# Side chain by side chain: a minibinder for a Chromatiaceae nuclease

The target is a nuclease (an SNase domain-containing protein) from Chromatiaceae.

Target sequence: MTTTHRPREGKRPSLATLAVTLLLTWGWATASAGSPDTKTRHCRALKVLDGDSVVLSCSGKRIEVRLHCIDAPEKDQRPWANRSRSHLRRILPDRILMAPIEHDRFGRVVADLYSDTSKRQFINLEQVASGNAAVYRRYCSDPQFQRAERRAREAGRGIWSTPGLHQTPWRFRHNNRRGARSNAQ

Starting minibinder: MDLDVFLEREPDDDDARFLVNLAVNHSKDGREAVPKIEQLIERFEAMPNGAIMAEFLRAFLPQYREEARRQ

Computed backbone of the complex, before any changes:
Amino acid sequence: MTTTHRPREGKRPSLATLAVTLLLTWGWATASAGSPDTKTRHCRALKVLDGDSVVLSCSGKRIEVRLHCIDAPEKDQRPWANRSRSHLRRILPDRILMAPIEHDRFGRVVADLYSDTSKRQFINLEQVASGNAAVYRRYCSDPQFQRAERRAREAGRGIWSTPGLHQTPWRFRHNNRRGARSNAQ
Amino acid sequence: MDLDVFLEREPDDDDARFLVNLAVNHSKDGREAVPKIEQLIERFEAMPNGAIMAEFLRAFLPQYREEARRQ
């Protein structure tokens, strides 16, 4: 009586398993020494500073974050600055996914922020869509932001309800520098 | 990145936007970003329940392809 047992099924990793592992390390994971850490982090919201800046706690460290792609009215551009800040306070959840992009010259992390829930609401885009920030086109060519700004402008939302320098905070800052130089003469 | 996590519930366009944003932020321009988005679509199409996510991702391509042509 000869009984042939089937060979045991291989318990070794499949080619699909190895491919998934390799894919996790491809492409954008090989950043240069100048950009060491671009991984998304789980953070807690601590404070809203203004319409495009927050303080987060990420792994127990306090991090000042500037929202990528957007430019909110400056503090002196009332009431637009207060409205923009208040809107960010309303929409910013307690738990945040923070996707860092770079550091600015002031040491802030420039990042995309999402709700850390199944919803993954894009906080940066919501500030533009609501008319509480302009797109910072000098540093952002992302078409989704340009489309959201256009819709907010066409609907007369927030900063788009009344013409003024609050719609172009970078121009307001530039005019203030020129005014300061004139006064110093 | 474990793409199965995006199929643990019914996906929506915010899930697709998150993945698109990661591809874009790790790319120099649209010419670099578009292939990464296309790769994400192919990976989800290969997954048993990935067709809806692939459809959401595909809806983002036209605007980034247009940006790539302008560069």
């Amino acid at each position: 009586m000869t009984t042939t047992h089937r060979p045991r099924e291989g318990k070794r990793p499949s080619l699909a398993t190895l491919a998934v592992t390799l894919l996790l390390t491809w492409g954008w994971a090989t950043a240069s020494a100048g950009s060491p850490d671009t991984k998304t982090r789980h953070c807690r919201a601590l404070k809203v500073l203004d319409g495009d800046s927050v303080v987060l706690s990420c792994s127990g460290k306090r991090i000042e974050v500037r929202l990528h792609c957007i430019d909110a009215p400056e503090k002196d551009q009332r009431p637009w600055a207060n409205r923009s800040r208040s809107h960010l306070r309303r929409i910013l959840p307690d738990r945040i996914l923070m996707a860092p992009i770079e550091h600015d010259r002031f040491g802030r992390v420039v990042a995309d922020l999402y709700s850390d829930t199944s919803k993954r609401q894009f906080i940066n885009l919501e500030q533009v869509a609501s008319g509480n920030a302009a797109v910072y086109r000098r540093y952002c060519s992302d078409p989704q932001f340009q489309r959201a700004e256009r819709r907010a402008r066409e609907a007369g939302r927030g900063i788009w309800s009344t013409p003024g320098l609050h719609q172009t905070p970078w121009r307001f800052r530039h005019n203030n520098r020129r005014g300061a130089r004139s006064n110093a003469q | 990145m474990d793409l199965d996590v995006f199929l643990e519930r019914e996906p929506d366009d915010d899930d697709a936007r998150f993945l698109v944003n990661l591809a874009v932020n790790h790319s120099k321009d649209g010419r670099e970003a578009v292939p990464k988005i296309e790769q994400l679509i192919e990976r989800f199409e290969a997954m048993p329940n990935g067709a809806i996510m692939a459809e959401f991702l595909r809806a983002f391509l036209p605007q980034y392809r247009e940006e790539a042509r302008r560069q």

Every structure here, and every gain, loss or tie in binding, is computed rather than measured.

## Round 1: Arg17Phe and Gln63Leu

Where does the Arg17Phe and Gln63Leu variant land relative to the starting design? Far below it, by prediction. In the starting binder, Arg17 on helix 1 lies against target Phe122, Leu125 and Gln144, while Gln63 on helix 3 meets target Pro143. Both hydrogen-bond to Gln144, which their nonpolar replacements cannot do. That may be why the variant has no reliable pose.

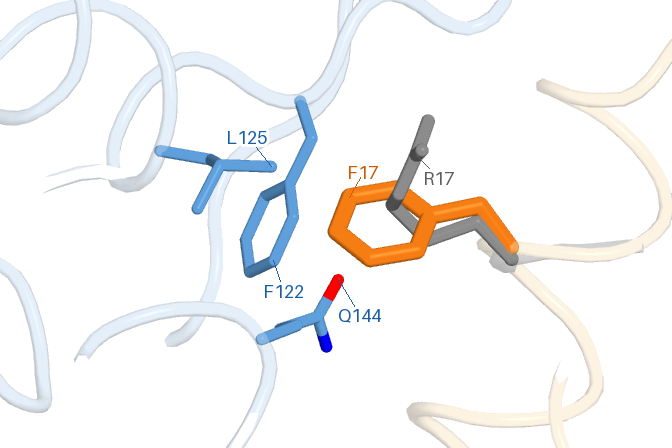
Arg17Phe overlaid on the earlier pose by target Phe122, Leu125 and Gln144, with the old side chain gray, the new orange and the target blue. These views use one predicted model apiece and draw its polar contacts as dashes; some don't hold up in repeat predictions, and the text doesn't count them.

## Round 2: Arg43Ala

Does the binder bind better with Arg43Ala? No, predicted binding is much worse. Arg43, on binder helix 2, only grazes target Trp26, yet with alanine the binder's placement becomes uncertain. So light a contact does not explain the loss.

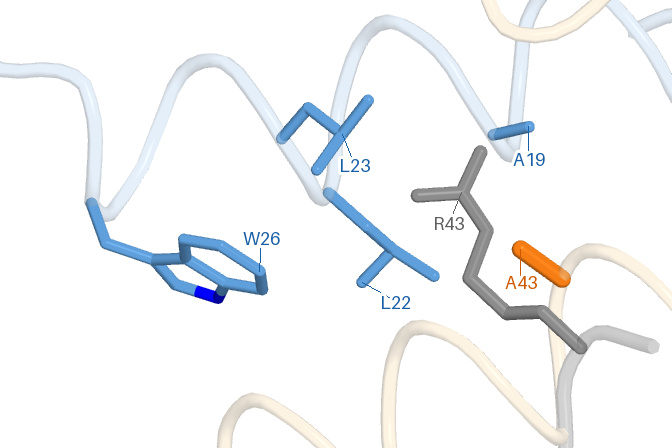
Arg43Ala with target Ala19, Leu22, Leu23 and Trp26.

## Round 3: Gln63Glu and Glu67Ala

Is the binder likely to gain or lose affinity with Gln63Glu and Glu67Ala? It is predicted to gain a great deal, and this variant becomes the current lead. On helix 3, Glu63 stays against target Pro143 and trades glutamine's hydrogen bond to the Gln144 backbone for a salt bridge with target Arg147. Ala67 gives up a hydrogen bond to target Ser141 and settles against Pro143.

An acid plausibly suits the arginine, and a methyl group the proline ring, but neither substitution is tested alone.

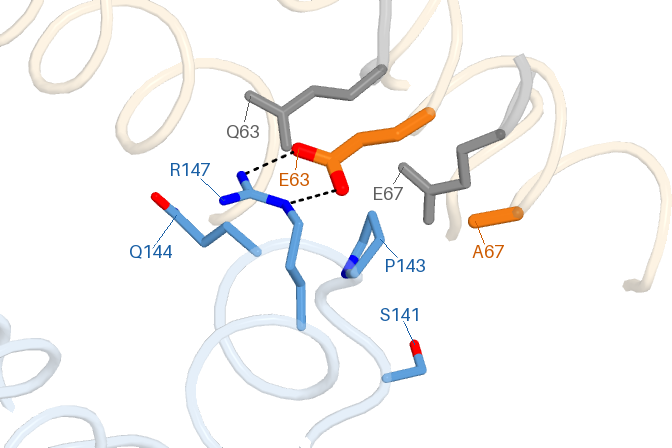
Gln63Glu and Glu67Ala with target Ser141, Pro143, Gln144 and Arg147.

## Round 4: Asn25Lys and Tyr64Trp

Would Asn25Lys and Tyr64Trp leave binding unaffected? No, modelled binding drops sharply. In the current lead, Asn25 on helix 1 touches target Ile101 and hydrogen-bonds to Asp112. Binder Tyr64, on helix 3, rests on target Asp142 and Pro143 and hydrogen-bonds to Asp142 and Gln144. The larger replacements may fit these polar sites poorly, though there is no dependable structure to inspect.

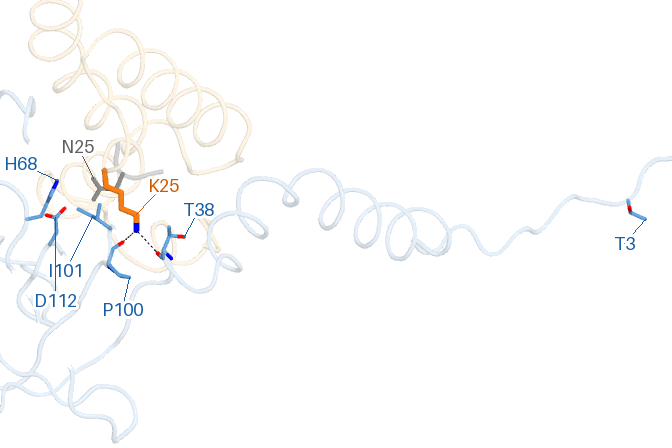
Asn25Lys with target residues including His68, Ile101 and Asp112.

## Round 5: Phe18Gly

Does Phe18Gly strengthen, weaken or preserve binding? It weakens it greatly, by this estimate. The ring of Phe18, on binder helix 1, nestles against target Leu97, Tyr114 and Arg120. Glycine removes that packing surface, and the binder adopts a different pose, with Gly18 just brushing target Phe106.

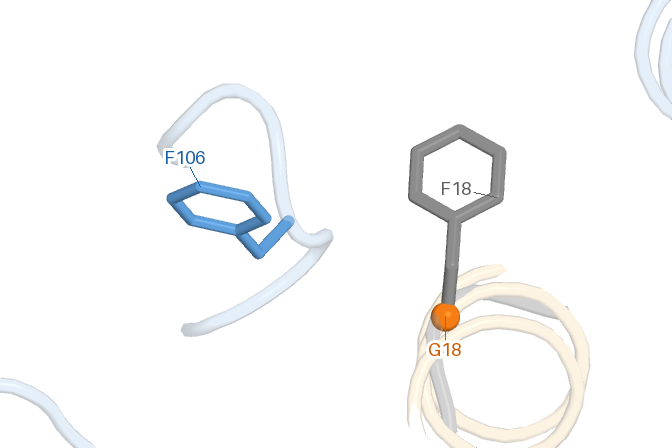
Phe18Gly near target Phe106, with the old binder overlaid on the new pose.

## Round 6: Arg43Met and Tyr64Thr

Where do Arg43Met and Tyr64Thr put the design relative to the current lead? Far below it in predicted binding, with no convincing pose. Binder Arg43 has no stable partner in the lead, while threonine is probably too short to reproduce Tyr64's hydrogen bonds to target Asp142 and Gln144. Either substitution could contribute.

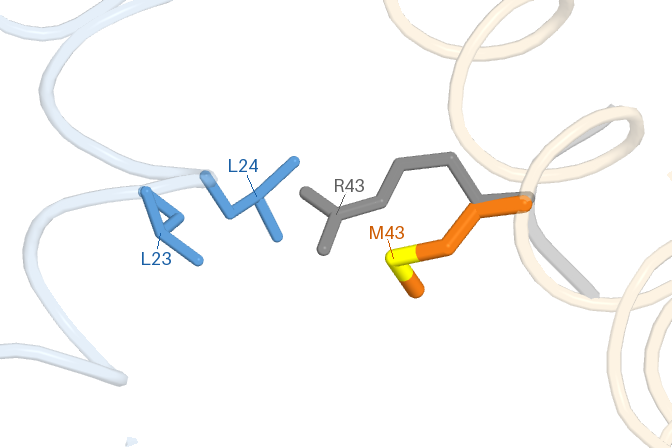
Arg43Met overlaid on the earlier pose by target Leu23 and Leu24.

## Round 7: Pro11Phe and Arg43Phe

Is binding better with Pro11Phe and Arg43Phe? No, it is computed to be much worse. Neither Pro11, in a binder loop, nor Arg43 consistently touches the target in the current lead, and the variant cannot be placed reliably. The contacts leave this result unexplained.

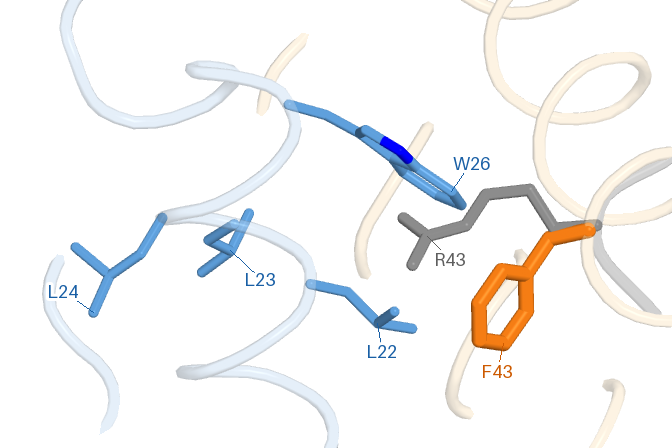
Arg43Phe with target Leu22, Leu23, Leu24 and Trp26.

## Round 8: Tyr64Ser

Should we expect Tyr64Ser to gain or lose affinity? The prediction is a large loss, and no clear binding arrangement emerges. Serine keeps a hydroxyl but lacks the ring that lies against target Asp142 and Pro143. Binder position 64 seems to need tyrosine's reach and packing surface to engage Asp142 and Gln144.

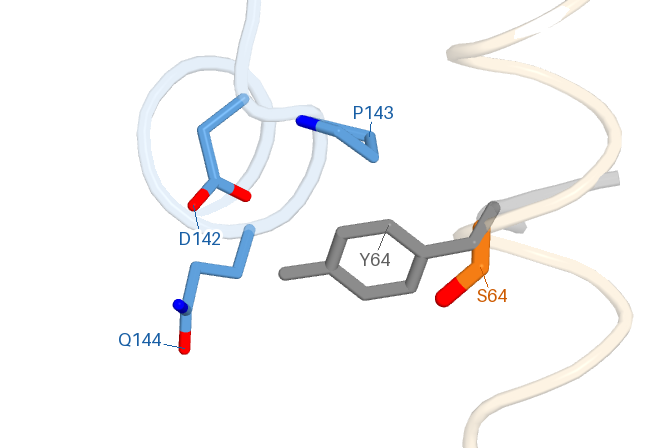
Tyr64Ser overlaid on the earlier pose by target Asp142, Pro143 and Gln144.

## Round 9: Glu32Phe and Arg43Leu

Is it true that Glu32Phe and Arg43Leu leave binding unchanged? No, predicted binding falls steeply. On helix 2, position 32 has no lasting target contact before or after, while Leu43 now meets target Leu22.

The pose shifts, bringing binder Asn21, Val24 and Met47 against target Tyr114, Asp142 and Leu18, respectively. Binder Arg17, however, loses its packing with target Phe122, Leu125 and Gln144, which may outweigh those additions.

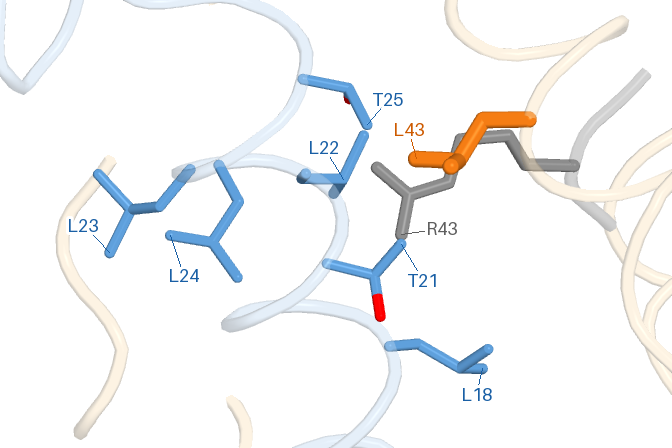
Arg43Leu with target residues including Leu18, Leu22 and Leu23.

## Round 10: Phe18Asn

What is the best estimate for Phe18Asn: stronger, weaker or preserved binding? Much weaker, by prediction, with no trustworthy pose. Small, polar asparagine is probably a poor substitute for a ring against target Leu97, Tyr114 and Arg120. Together with the glycine result, this suggests that binder position 18 needs hydrophobic bulk.

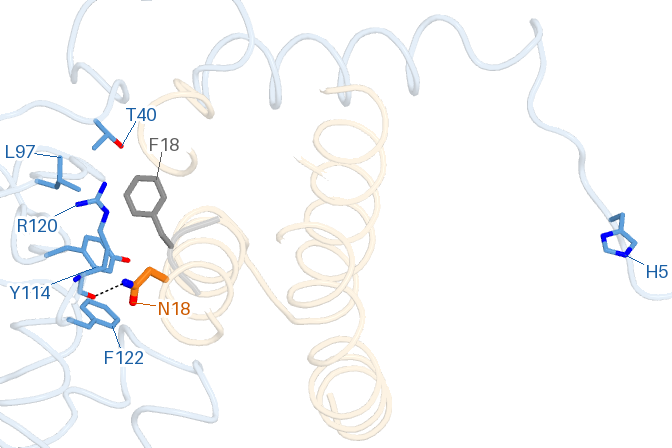
Phe18Asn with target residues including Leu97, Tyr114 and Arg120.

## Round 11: His26Gly

Where does His26Gly land against the current lead? Below it, as modelled. His26 on binder helix 1 leans on target Trp28, whereas Gly26 only skims target Ile101. In the shifted pose, binder Leu22 meets target Thr40 and binder Lys28 makes a backbone hydrogen bond to target Ser141, but the binder's Arg17 packing is lost again. The histidine may help hold this helix in position.

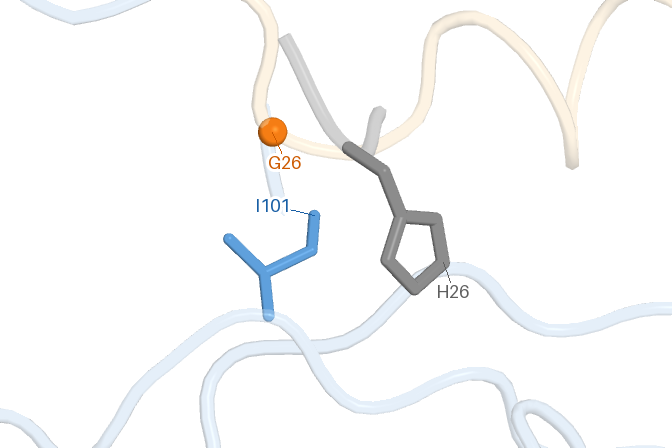
His26Gly near target Ile101, with the old binder overlaid on the new pose.

## Round 12: Asp2Asn

Does Asp2Asn make the binder bind better? No, predicted binding is about the same, so the current lead stays. Asp2, in the binder's opening loop, scarcely reaches target Thr21, and Asn2 has no regular partner, so this charge seems dispensable. Binder Leu40 and Arg43 pick up target Trp28 and Trp26, respectively, without evident benefit.

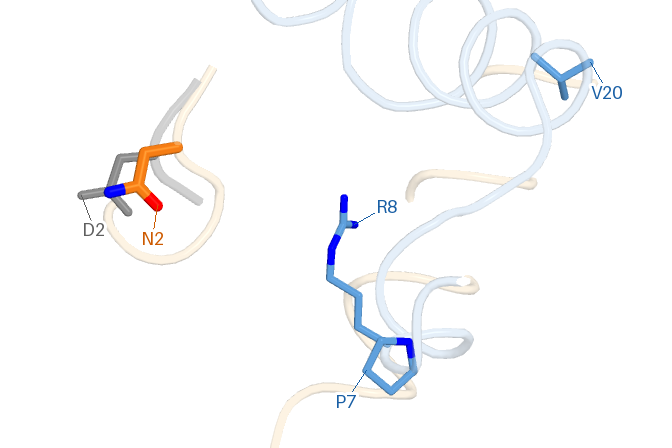
Asp2Asn with target Pro7, Arg8 and Val20.

## Round 13: Leu22Tyr and Lys36Leu

Are Leu22Tyr and Lys36Leu likely to raise or lower affinity? They are predicted to lower it greatly. On binder helix 1, Leu22 lightly touches target Trp28 and Thr40. Tyr22 presses against target Leu23 and Trp28 and hydrogen-bonds to the Leu23 backbone. Meanwhile, position 36 on helix 2 loses its Trp28 contact, and the pose shifts. The added bulk, the missing lysine or both could be responsible.

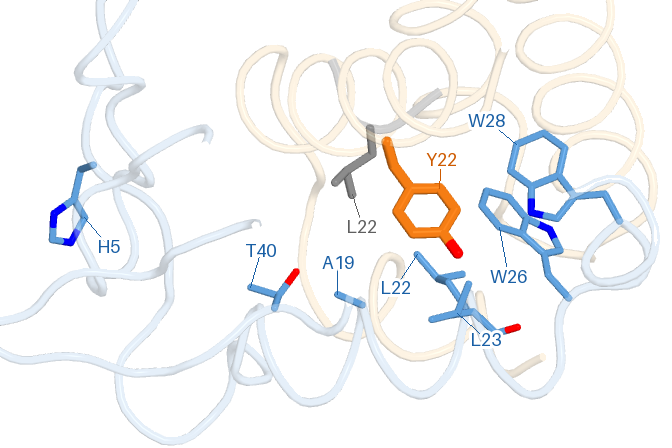
Leu22Tyr with target residues including Leu23, Trp28 and Thr40.

## Round 14: Leu3Gln

Would binding be unaffected by Leu3Gln? No, predicted binding rises, and this variant becomes the current lead. Neither residue at this loop position holds on to the target, so the effect looks indirect. As the pose shifts, binder Asp4 gains a backbone hydrogen bond to target His42, binder Phe18 reaches target Thr40, and binder Gln39 hydrogen-bonds to target Trp28. A polar residue may let the loop settle differently.

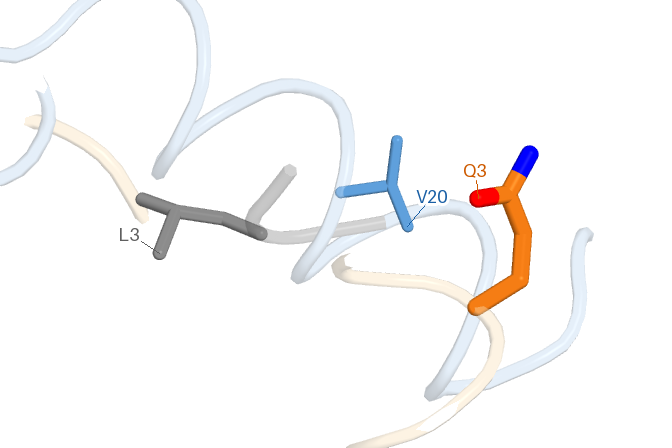
Leu3Gln near target Val20, with the old binder overlaid on the new pose.

## Round 15: Asn21Ser and Asn25Tyr

Do Asn21Ser and Asn25Tyr strengthen, weaken or preserve binding? They weaken it severely, by this estimate, leaving the pose in doubt. On binder helix 1, Asn21 hydrogen-bonds to target Tyr114 and Gln144 and touches Phe122, while Asn25 engages target Ile101 and Asp112. Serine may fall short and tyrosine may crowd its site, but their effects cannot be separated.

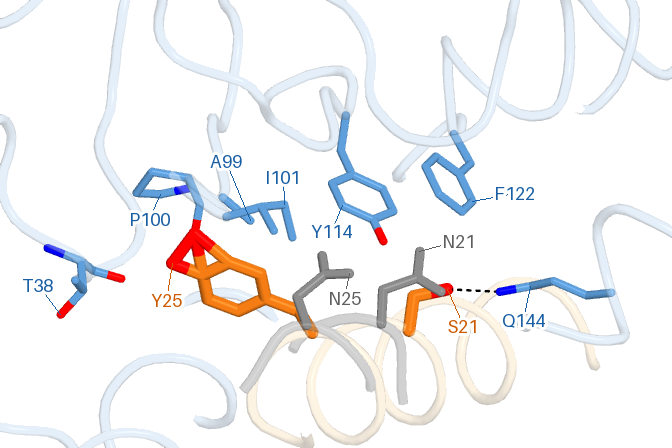
Asn21Ser and Asn25Tyr with target residues including Ile101, Tyr114, Phe122 and Gln144.

## Round 16: Arg9Tyr and Glu63Tyr

How does the Arg9Tyr and Glu63Tyr variant rank against the current lead? Far below it, computationally, and without a settled pose. In the lead, loop residue Arg9 hydrogen-bonds to the backbone of target Ser118, although it sits near the like-charged target Arg120. Tyrosines would remove that repulsion, but also Glu63's salt bridge to target Arg147, and the combined trade appears costly.

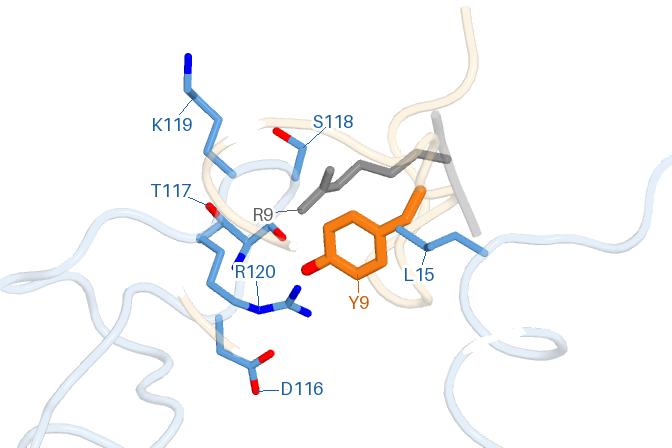
Arg9Tyr overlaid on the earlier pose by target residues including Ser118 and Arg120.

## Round 17: Gly30Leu

Does the binder hold the target better with Gly30Leu? Yes, by prediction, and this becomes the current lead. Gly30 on helix 2 has no persistent target contact, while leucine just reaches target Ser141 and Pro143. The pose shifts: binder Gln71 gains a hydrogen bond to Ser141, and binder Gln39 loses its bond to target Trp28. Leucine might also steady the helix, since it favors helical structure more than glycine does.

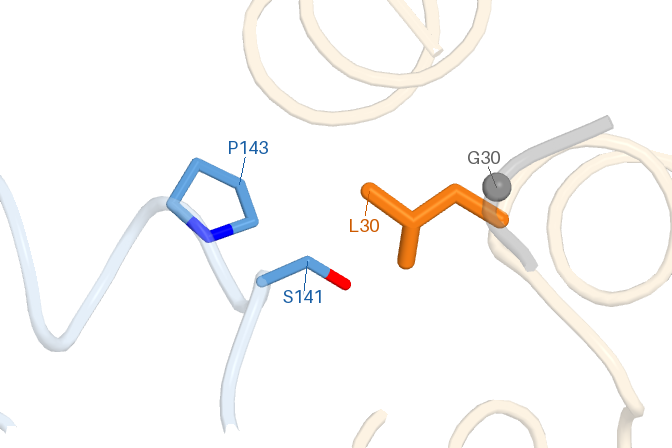
Gly30Leu with target Ser141 and Pro143.

## Round 18: Gln3Asp

Is Gln3Asp likely to gain or lose affinity? Likely neither: predicted affinity holds, and the current lead keeps Gln3. Neither side chain engages the target steadily, consistent with a loop position that accepts either polar residue.

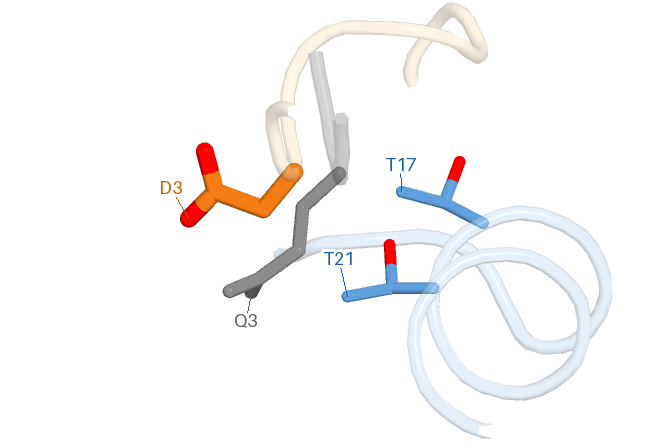
Gln3Asp with target Thr17 and Thr21.

## What this target wants from a binder

The best design overall comes from round 17. It carries Leu3Gln, Gly30Leu, Gln63Glu and Glu67Ala, has a confidently modelled interface and is predicted to bind far better than the start.

Final sequence: MDQDVFLEREPDDDDARFLVNLAVNHSKDLREAVPKIEQLIERFEAMPNGAIMAEFLRAFLPEYREAARRQ

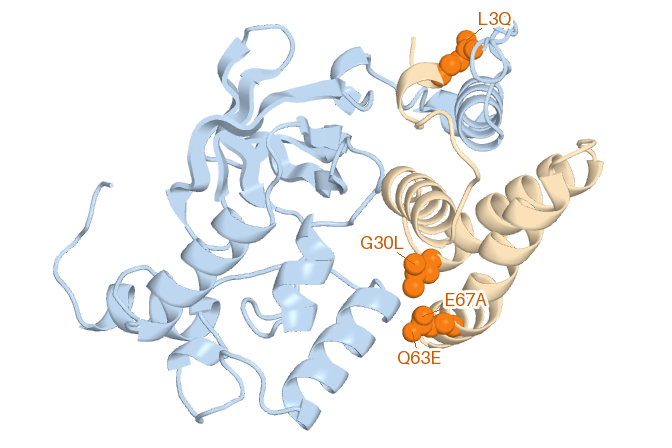
The final complex, with the target pale blue, the binder pale orange and side chains that differ from the start as orange spheres.

On binder helix 1, the predictions favor a large hydrophobic ring at 18, against target Tyr114 and Arg120, and histidine over glycine at 26, beside target Trp28. They also favor keeping the hydrogen-bonding Arg17, Asn21 and Asn25 facing target Gln144, Tyr114 and Asp112, although that evidence comes from paired substitutions.

On helix 3, they favor tyrosine at 64 to reach target Asp142 and Gln144. They also favor the combination of an acid at 63, opposite target Arg147, and a small nonpolar residue at 67, against target Pro143.

At the margins, the preferences are a polar residue at binder position 3, leucine at 30 and arginine at 43, which lies against target Leu22 and Trp26 in the final model. The predictions argue against shrinking binder Phe18 or Tyr64, making position 43 nonpolar, or accepting new contacts that pull Arg17 away from target Phe122, Leu125 and Gln144.